Target, a DinB-like domain-containing protein from Paenibacillus (possibly one domain of it): MENNRQIRSNIWNTVEDLSDMQINTRVEEGKWTIAQVLEHLYLMEKAITASMSRELNGGEIRPAEEKNFFLTLDRSRSVPAPAPLVPAEGFYTMNELKDKLGESRRTIEELLAGIPDEELAQRSFLHPVFGLMDLRQWLTFIGVHEQRHWGQIEELKMGLPPEE
Starting binder, an 84-residue minibinder: SLRLSEEKAEELFARPPNEDEYLFLAMLIETLQMLIEYMNENGDDEEEEEFVEEMAERVRETFRERFGDNFDDFDDEFFKRLFQ

The two are predicted to dock like this:
């Protein structure tokens, strides 16, 4: 969790000086705005947290094998997500996104509060590429995913027109 | 490019997928794109071909576990096209 908090802090530091208009500016057709990337992070964390909750409330003991999640990310490219993780079109405010991402982070932190790492390692659910991953590995995946999108946000910020 | 639309998801399931099925597929597409970007930076053509074959087999195995006997309805070409 500490690494994930640092990655999230880096994301906020990158966007903290931007206006609501700037985060909703489409820098390139066919790509997300900064606001849409932030909404996507919320949707992903929320979905993973829901799956963790289901495993903690009824999942079998299923340890997972070690995985290598350290990926080199090309920040010059973005990938559309399928519909449940596609951020809606429209105008997002910075305060709205801060509230959403704060809520999804509090929810996962409250879910995991007081659960020892050893118990987290005993619950797993499938990742469609990596196979069975335990709940610690899913927490690492959240961080890697946000780290990749932090690079995307930095690229989009560099593409913003000068503020008038 | 790797993109899962509602139309392609319906091809997989012979019916509209439910929310959990869409989330599983969404995770697939996001992760494959991350890995493809890694291979484009670090691999050569032979390593890339071996990577695609290995990933297609991994995805097939996880889909078989996730979807059970209904998995046999999935087209082999679908799994290969995930990397195009």
């Amino acid at each position: 969790m500490e690494n994930n908090r640092q990655i999230r802090s880096n994301i906020w530091n990158t966007v903290e000086d931007l206006s609501d208009m700037q985060i909703n500016t489409r820098v390139e057709e066919g790509k997300w705005t900064i606001a849409q990337v932030l909404e996507h992070l919320y949707l992903m964390e929320k979905a993973i947290t829901a799956s963790m909750s289901r495993e903690l409330n009824g999942g079998e003991i299923r340890p997972a094998e070690e995985k290598n999640f350290f990926l080199t990310l090309d920040r010059s490219r973005s990938v559309p997500a399928p519909a449940p993780l596609v951020p809606a079109e429209g105008f997002y405010t910075m305060n709205e996104l801060k509230d959403k991402l704060g809520e999804s982070r509090r929810t996962i932190e409250e879910l995991l509060a007081g659960i020892p790492d050893e118990e987290l390692a005993q619950r797993s659910f499938l990742h469609p590429v990596f196979g069975l991953m335990d709940l610690r590995q899913w927490l690492t995946f959240i961080g890697v995913h946000e780290q990749r999108h932090w690079g995307q946000i930095e690229e989009l910020k560099m593409g913003l027109p000068p503020e008038e | 490019s790797l993109r899962l639309s509602e139309e392609k998801a319906e091809e997989l399931f012979a019916r509209p997928p439910n929310e959990d099925e869409y989330l599983f597929l969404a995770m697939l597409i996001e992760t494959l794109q991350m890995l493809i970007e890694y291979m484009n930076e670090n691999g050569d053509d032979e390593e890339e071909e071996e990577f695609v074959e290995e990933m297609a087999e991994r995805v097939r195995e996880t889909f078989r576990e996730r979807f059970g006997d209904n998995f046999d309805d999935f087209d082999d070409e679908f799994f290969k096209r995930l990397f195009q």

The site on the target combines helix and loop. Its helices supply H40, M44, A47, I48, R54, L73, W138, F141, H145, R148 and H149. Two loops, R77 to L85 and H127 to G131, add prolines and other largely nonpolar surface. The binder lays its second helix across this site. L23 and M27 fill the greasy part, E30 hydrogen-bonds to H40, H145 and H149, and D20 and E37 form salt bridges with R54 and R148. From the third helix, T62 and E65 reach P128 and R62.

Structures and outcomes alike are computed, taken from a model's own scoring of the interface; nothing here is measured. Each mutant is compared with the current lead, the best design up to that point.

### L4→I, E30→R, Q33→R

Three swaps are made in the starting binder. L4, in the N-terminal loop, rests against the target's P82. E30, mid-helix 2, hydrogen-bonds to H40, H145 and H149, and Q33 lies one turn further along, against V79.

The mutant is predicted to be strongly deleterious, and the lead stays as it was. The model finds no settled placement, so there are no new contacts to read. A likely contributor is charge: R30 would put a positive group where an acid faces histidines, close to R148.

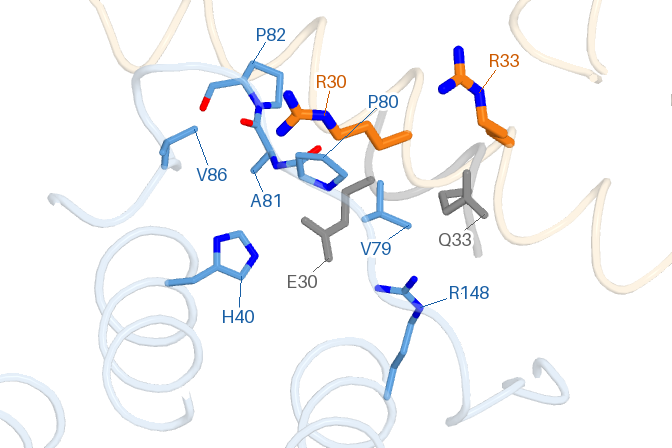
Close-up of E30→R and Q33→R laid onto the earlier design's pose, with the old side chains gray, the new ones orange and target residues including H40, V79 and R148 blue. These views use one predicted model apiece and draw its polar contacts as dashes; only those that persist from model to model count as bonds in the text.

### L4→V, E30→D, E65→S

This mutant again changes L4 and E30, now to V and D. It also swaps E65, a helix 3 residue that forms a salt bridge with the target's R62 and touches L126.

The combination is predicted to be deleterious, and the lead is unchanged. No reliable pose emerges. D30 keeps the negative charge but is shorter, and S65 cannot pair with R62; either loss may matter, and the mutant does not separate them.

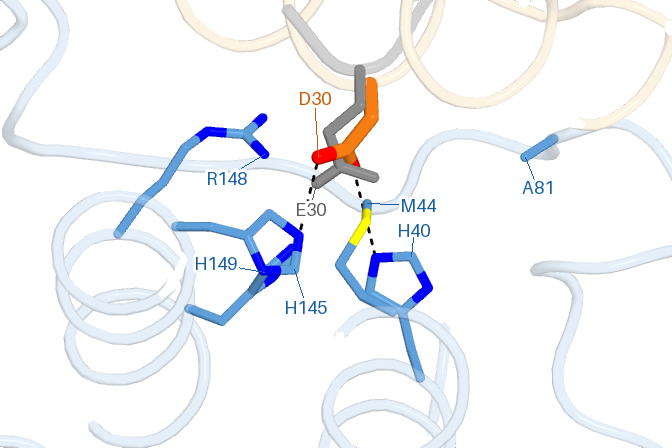
Close-up of E30→D beside the target's H40, M44, H145, R148 and H149.

### T62→N

T62 sits on helix 3, where its side chain hydrogen-bonds to the backbone of the target's P128 and rests against that proline. The swap to N is made alone.

It is predicted to be neutral, so T62 stays in the lead. N62 keeps the bond to P128's backbone and adds one to V129's. The pose shifts, however, and L23 loses its contact with L85. Both side chains are small and polar, which probably explains why one can stand in for the other.

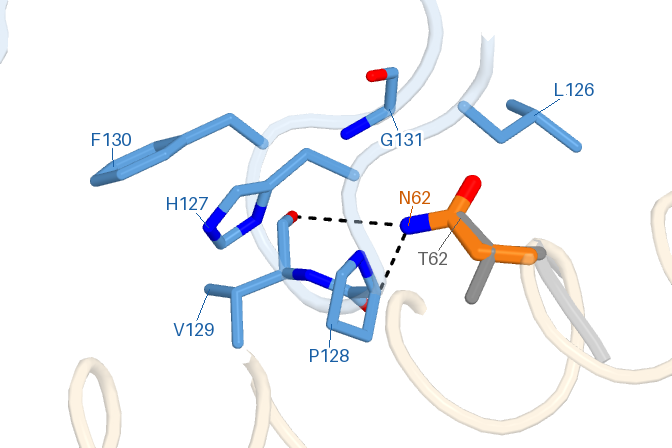
Close-up of T62→N at the target loop containing H127, P128, V129 and F130.

### E30→S

E30 is now changed on its own. The swap to S replaces a long acid with a short, uncharged side chain opposite H40, H145 and H149.

The mutant is predicted to be strongly deleterious; E30 is retained. Once more the model cannot place the binder with confidence. With only one residue altered, the outcome belongs to this position, and the likely reason is the loss of both reach and charge facing the histidines.

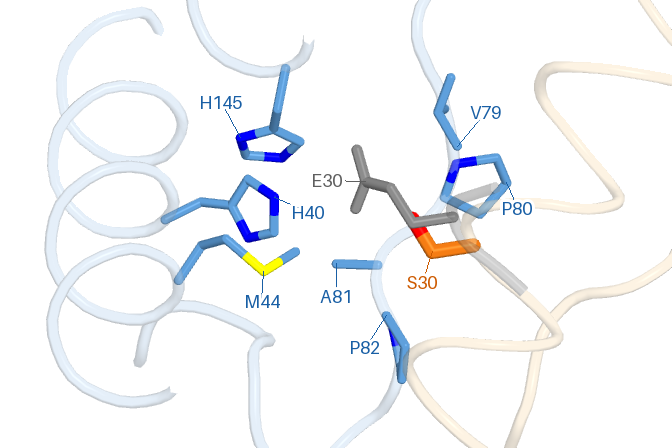
Close-up of E30→S with the target's H40, M44 and H145 among the residues drawn.

### E30→P, E37→N, N40→G, E41→L

All four swaps fall on helix 2. E30 has its histidine bonds, and E37 has its salt bridge with the target's R148. N40 and E41 make no steady contact.

This mutant is predicted to be strongly deleterious, and none of it is carried forward. No dependable pose results. P and G both tend to disrupt helices, so helix 2 itself may suffer, on top of the lost acids at 30 and 37. The shares cannot be divided.

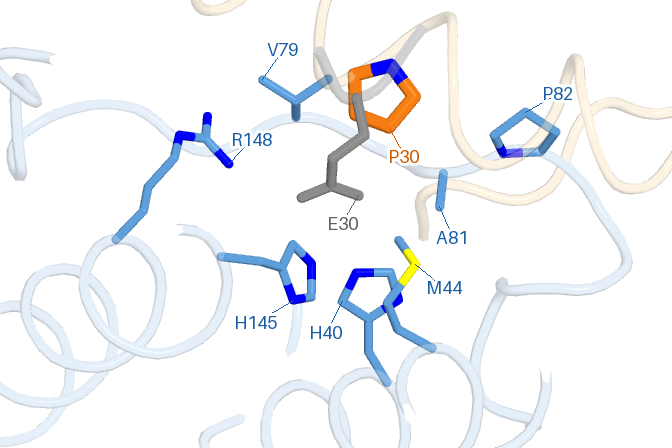
Close-up of E30→P laid onto the earlier design's pose, near the target's H40, M44, H145 and R148.

### A26→H, L28→K, Y38→F

Three more helix 2 residues change. A26 is tucked against the target's P82 and L85, L28 sits on P128, and Y38 only grazes T72.

The prediction is strongly deleterious, and the lead stands. The binder again has no trustworthy placement. A plausible reason is polarity: H26 and K28 put bulkier or charged groups where small or greasy ones met nonpolar residues. Y38→F is a milder change, but its effect is not isolated.

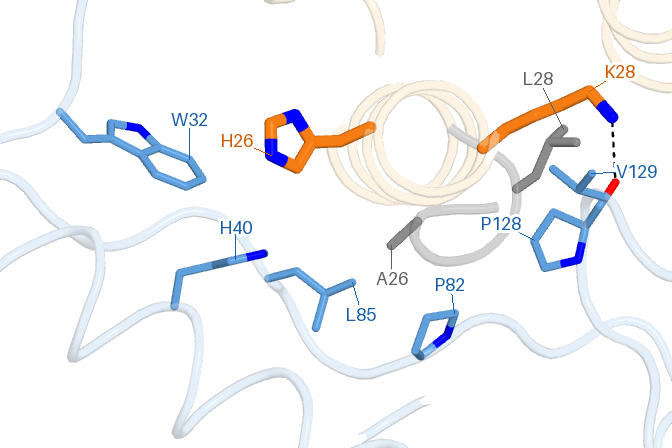
Close-up of A26→H and L28→K near the target's P82, L85, P128 and V129.

### S5→N

S5 lies in the N-terminal loop and has no steady contact with the target. The swap replaces one small polar residue with another, slightly larger.

It is predicted to be strongly beneficial, and N5 enters the current lead. Yet N5 does not touch the target either. The whole pose shifts, and in the new lead Y22 gains a hydrogen bond to the backbone of P84 while L4 no longer rests on P82. The contacts do not explain the size of the gain.

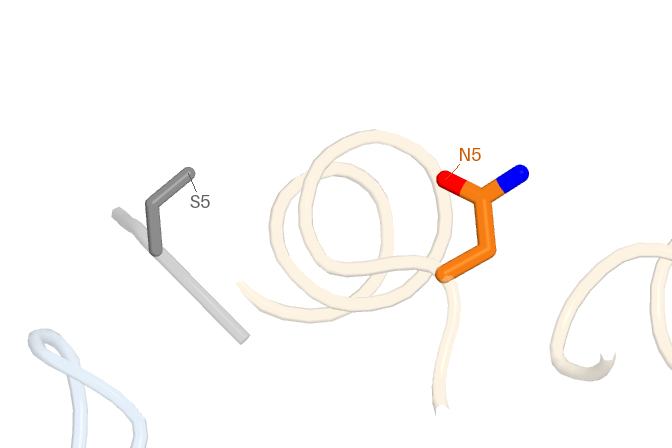
Close-up of S5→N, with the old binder laid onto the new pose and no target residue near enough to be drawn.

### L4→A, M34→R, L35→F

In the new lead, L4 has no steady contact. M34, on helix 2, lies against the target's L73 and R148, and its neighbor L35 also meets L73.

The three swaps together are predicted to be strongly deleterious, so the lead keeps L4, M34 and L35. No firm pose is available. R34 would bring a positive charge up to R148, and that repulsion is a reasonable suspect, though F35 and A4 could contribute.

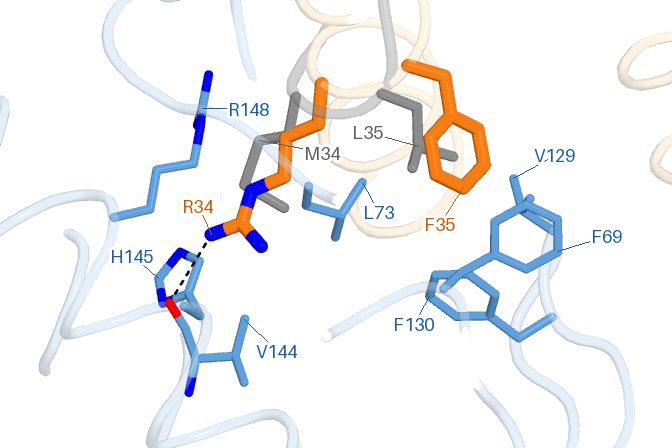
Close-up of M34→R and L35→F near the target's L73, V129, H145 and R148.

### Y22→N, L35→F, V59→H

Y22 stands on helix 2, resting on the target's P84 and hydrogen-bonding to its backbone. L35 touches L73, and V59 on helix 3 makes only passing contact with P128 and V129.

This mutant is predicted to be strongly deleterious; nothing is kept. The model settles on no pose. The swaps share one feature, altered size or polarity beside nonpolar target residues, but which of them does the damage stays open.

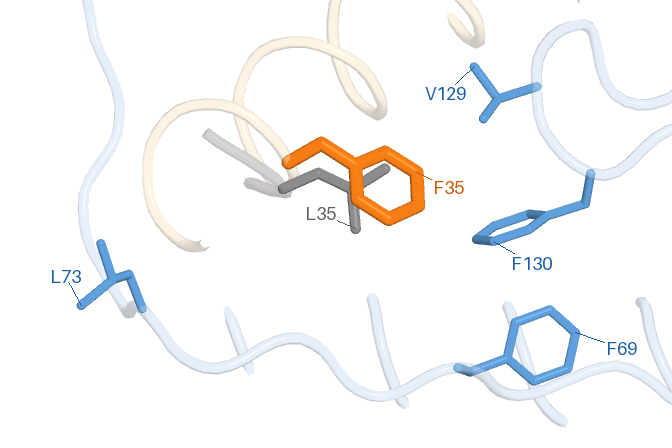
Close-up of L35→F with the target's F69, L73, V129 and F130.

### Y22→A, M27→L, M34→E, M39→Q

Four helix 2 residues change. Y22 has its contacts with P84. M27 is buried among the target's M44, H127, P128, W138 and F141. M34 lies against L73 and R148, and M39 touches nothing steadily.

The mutant is predicted to be beneficial, and all four swaps join the current lead. L27 keeps every one of M27's contacts. A22 still meets P84 but loses the hydrogen bond. E34 gives up L73 and forms a salt bridge with R148, a pairing of opposite charges that may well help, although the gain belongs to the set.

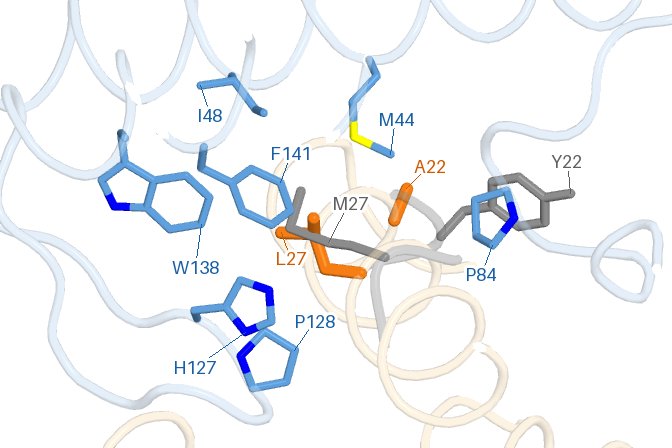
Close-up of Y22→A and M27→L with the target's M44, P84, P128, W138 and F141.

### E30→N

E30 in the new lead still hydrogen-bonds to H40, H145 and H149. Here N, shorter and uncharged, replaces it in a single swap.

It is predicted to be strongly deleterious, and E30 stays. This time there is a pose to inspect: N30 merely brushes M44 and V79, and all three histidine bonds are gone. T62 gains a contact with L126, which evidently does not compensate. A polar side chain alone seems insufficient here; length and charge probably both count.

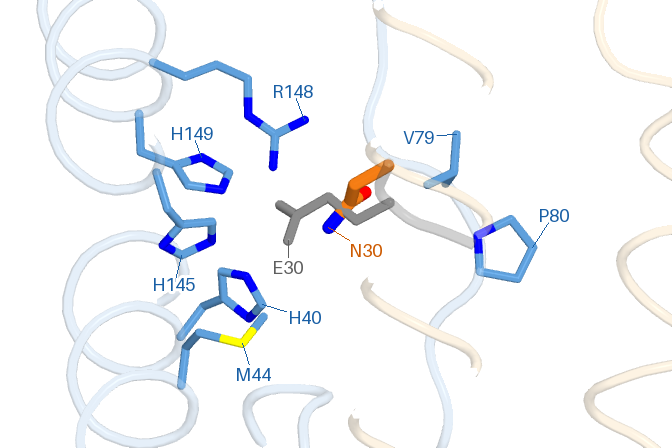
Close-up of E30→N with the target's H40, M44, H145 and H149.

### L25→M

L25, on helix 2, rests against the target's P84. The swap exchanges one nonpolar side chain for another of similar size.

The mutant is predicted to be neutral, and the lead keeps L25. M25 holds the same contact with P84. That fits a position where the proline asks only for a greasy partner.

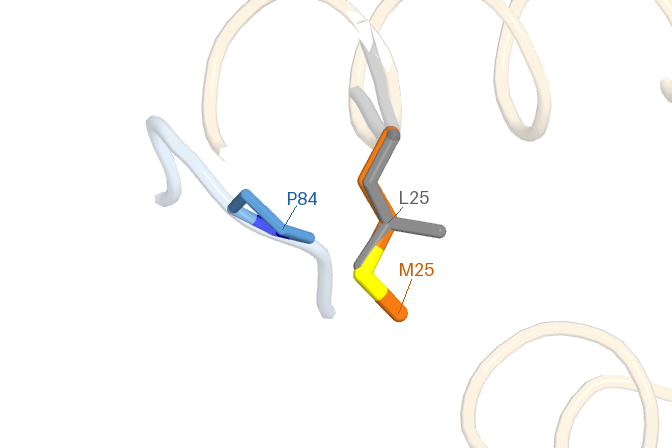
Close-up of L25→M against the target's P84.

### E6→K

E6, on helix 1, touches the target's A81. The swap to K reverses its charge.

It is predicted to be neutral, so E6 remains. K6 loses steady contact with the target, while E34 picks up L71 and Y38 picks up T72. A81 offers no charge for either side chain to pair with, which may be why the reversal costs so little.

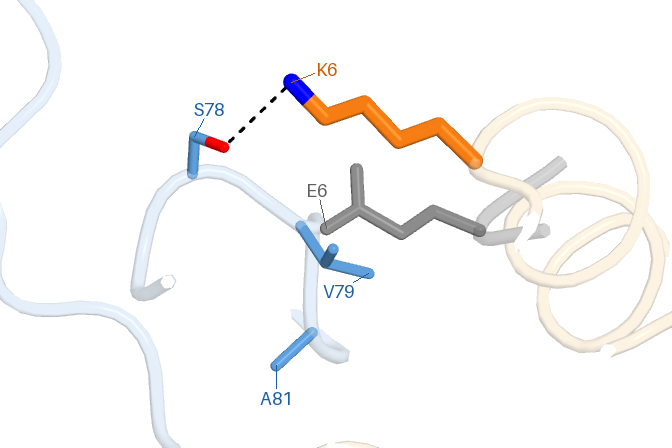
Close-up of E6→K near the target's S78, V79 and A81.

### D20→E, D45→E, T62→N

D20, on helix 2, forms a salt bridge with the target's R54. D45, on helix 3, has no steady contact. T62→N returns, now in a different lead, at the residue bonded to P128's backbone.

Together the swaps are predicted to be beneficial, and all three are carried forward. E20 keeps the salt bridge and also lies against R54; N62 preserves T62's contacts. L23 gains M44, F24 gains H127 and Y38 gains T72. The longer acid at 20 may reach R54 more fully, but no swap can claim the gain alone.

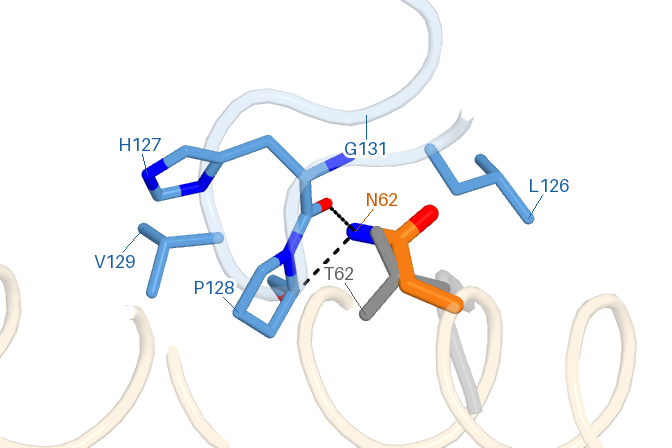
Close-up of T62→N with the target's L126, H127, P128 and V129.

### E10→H, A22→V, A26→R, E30→Q

E10, on helix 1, touches the target's A83. A22 grazes P84 and L85, A26 sits against the same two residues, and E30 keeps its three histidine bonds.

The mutant is predicted to be strongly deleterious, and the lead is untouched. H10 and V22 have no steady contact, and R26 keeps only L85. Q30 meets H40 and M44 but hydrogen-bonds to H145 alone. Q nearly matches E in size, so its missing charge is a likely factor, alongside the other losses.

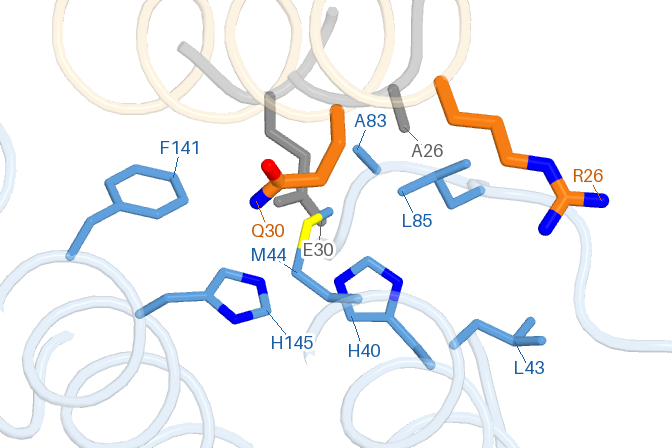
Close-up of A26→R and E30→Q near the target's H40, M44, L85 and H145.

### L23→F, E30→F, Q33→M, E65→Q

L23 is buried among the target's M44, A47, I48 and L85. E30 holds the histidines, Q33 touches P80, and E65 bridges to R62 and meets L126.

This set is predicted to be deleterious, and the lead stays. F23 loses L85, while M33 keeps P80. F30 lies against F141, H145 and R148 with no hydrogen bonds, and Q65 keeps L126 without the salt bridge. E20 also lets go of R54, though E41 finds R75. Greasy contact at 30 apparently does not replace the acid's bonds, but the effects are mixed.

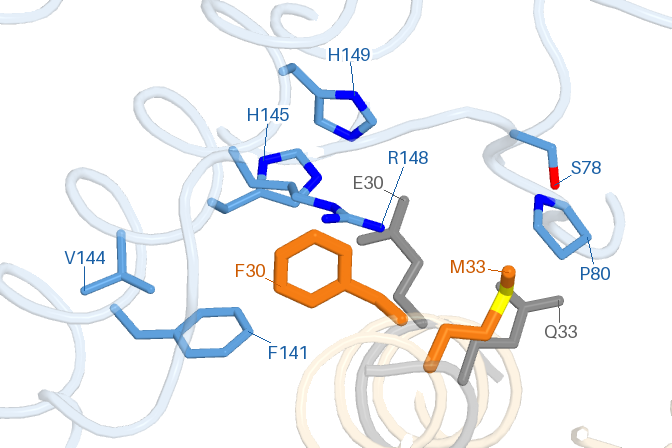
Close-up of E30→F and Q33→M with the target's P80, F141, H145 and R148.

### E20→Q, E37→Q, F63→S

E20 forms its salt bridge with the target's R54. E37 now only skims R77 and S78, and F63, on helix 3, makes slight contact with P128.

The mutant is predicted to be neutral, and the lead retains all three residues. Q20 stays against R54 without the salt bridge, Q37 hydrogen-bonds to S76, and S63 has no steady contact. F24 loses L126 and H127, and Y38 loses T72. The new bond at 37 may offset some of these losses, but the contacts do not settle it.

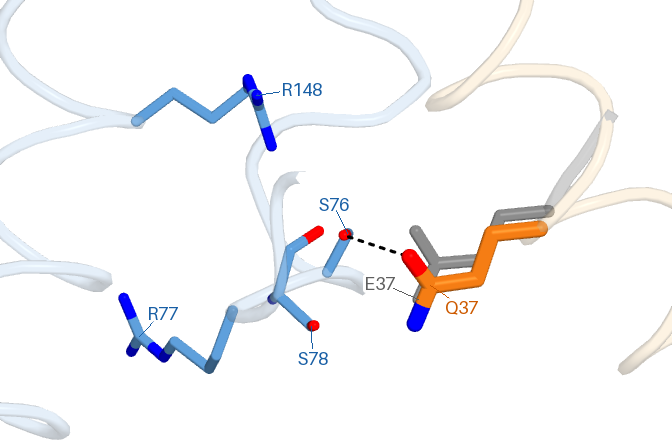
Close-up of E37→Q with the target's S76, R77, S78 and R148.

### The final design

The last lead is the best design overall: SLRLNEEKAEELFARPPNEEEALFLALLIETLQELIEYQNENGDEEEEEEFVEEMAERVRENFRERFGDNFDDFDDEFFKRLFQ

It carries S5→N, D20→E, Y22→A, M27→L, M34→E, M39→Q, D45→E and T62→N, and is predicted to be strongly beneficial relative to the start.

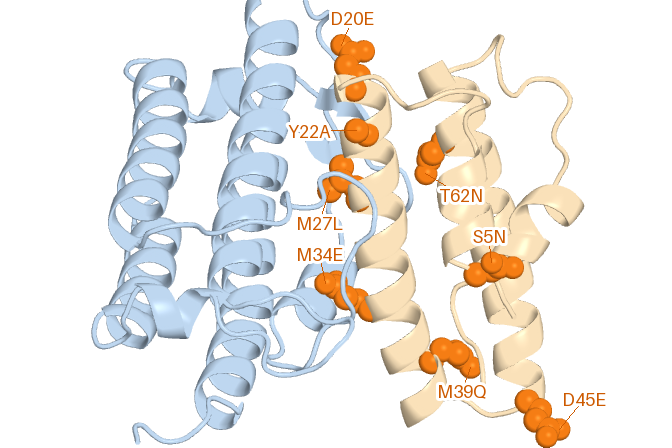
The whole final complex, with the target pale blue, the binder pale orange and the side chains that differ from the start shown as orange spheres.

### What this target wants from a binder

The predictions favor, above all, a glutamate at position 30, facing H40, H145 and H149. The single swaps to S and N are both strongly deleterious, and every set that replaces E30 also fails, whether with R, D, P, Q or F. Length and negative charge together appear to be what the site rewards.

Around that acid, the predictions favor nonpolar side chains. L23 and L27 suit the pocket lined by M44, A47, I48, W138 and F141, with M also workable at 27. Position 25 accepts L or M against P84. Small A26 and greasy L28 suit the prolines and L85, while bulky or charged replacements appear only in failing sets.

The target's arginines favor acids. E34 pairs with R148 in a winning set, whereas R34 appears in a failing one. An acid at 20 pairs with R54, and E65 with R62, but the neutral set containing Q20 suggests that the bridge to R54 is not essential. On helix 3, T or N at 62 can hold the backbone of P128.

The things to avoid are positive charge near R148 and the histidines, helix-breaking residues in helix 2, and any trade of E30 for mere bulk or polarity. One caution remains: S5→N brings a large predicted gain without touching the target, so contacts alone do not tell the whole story.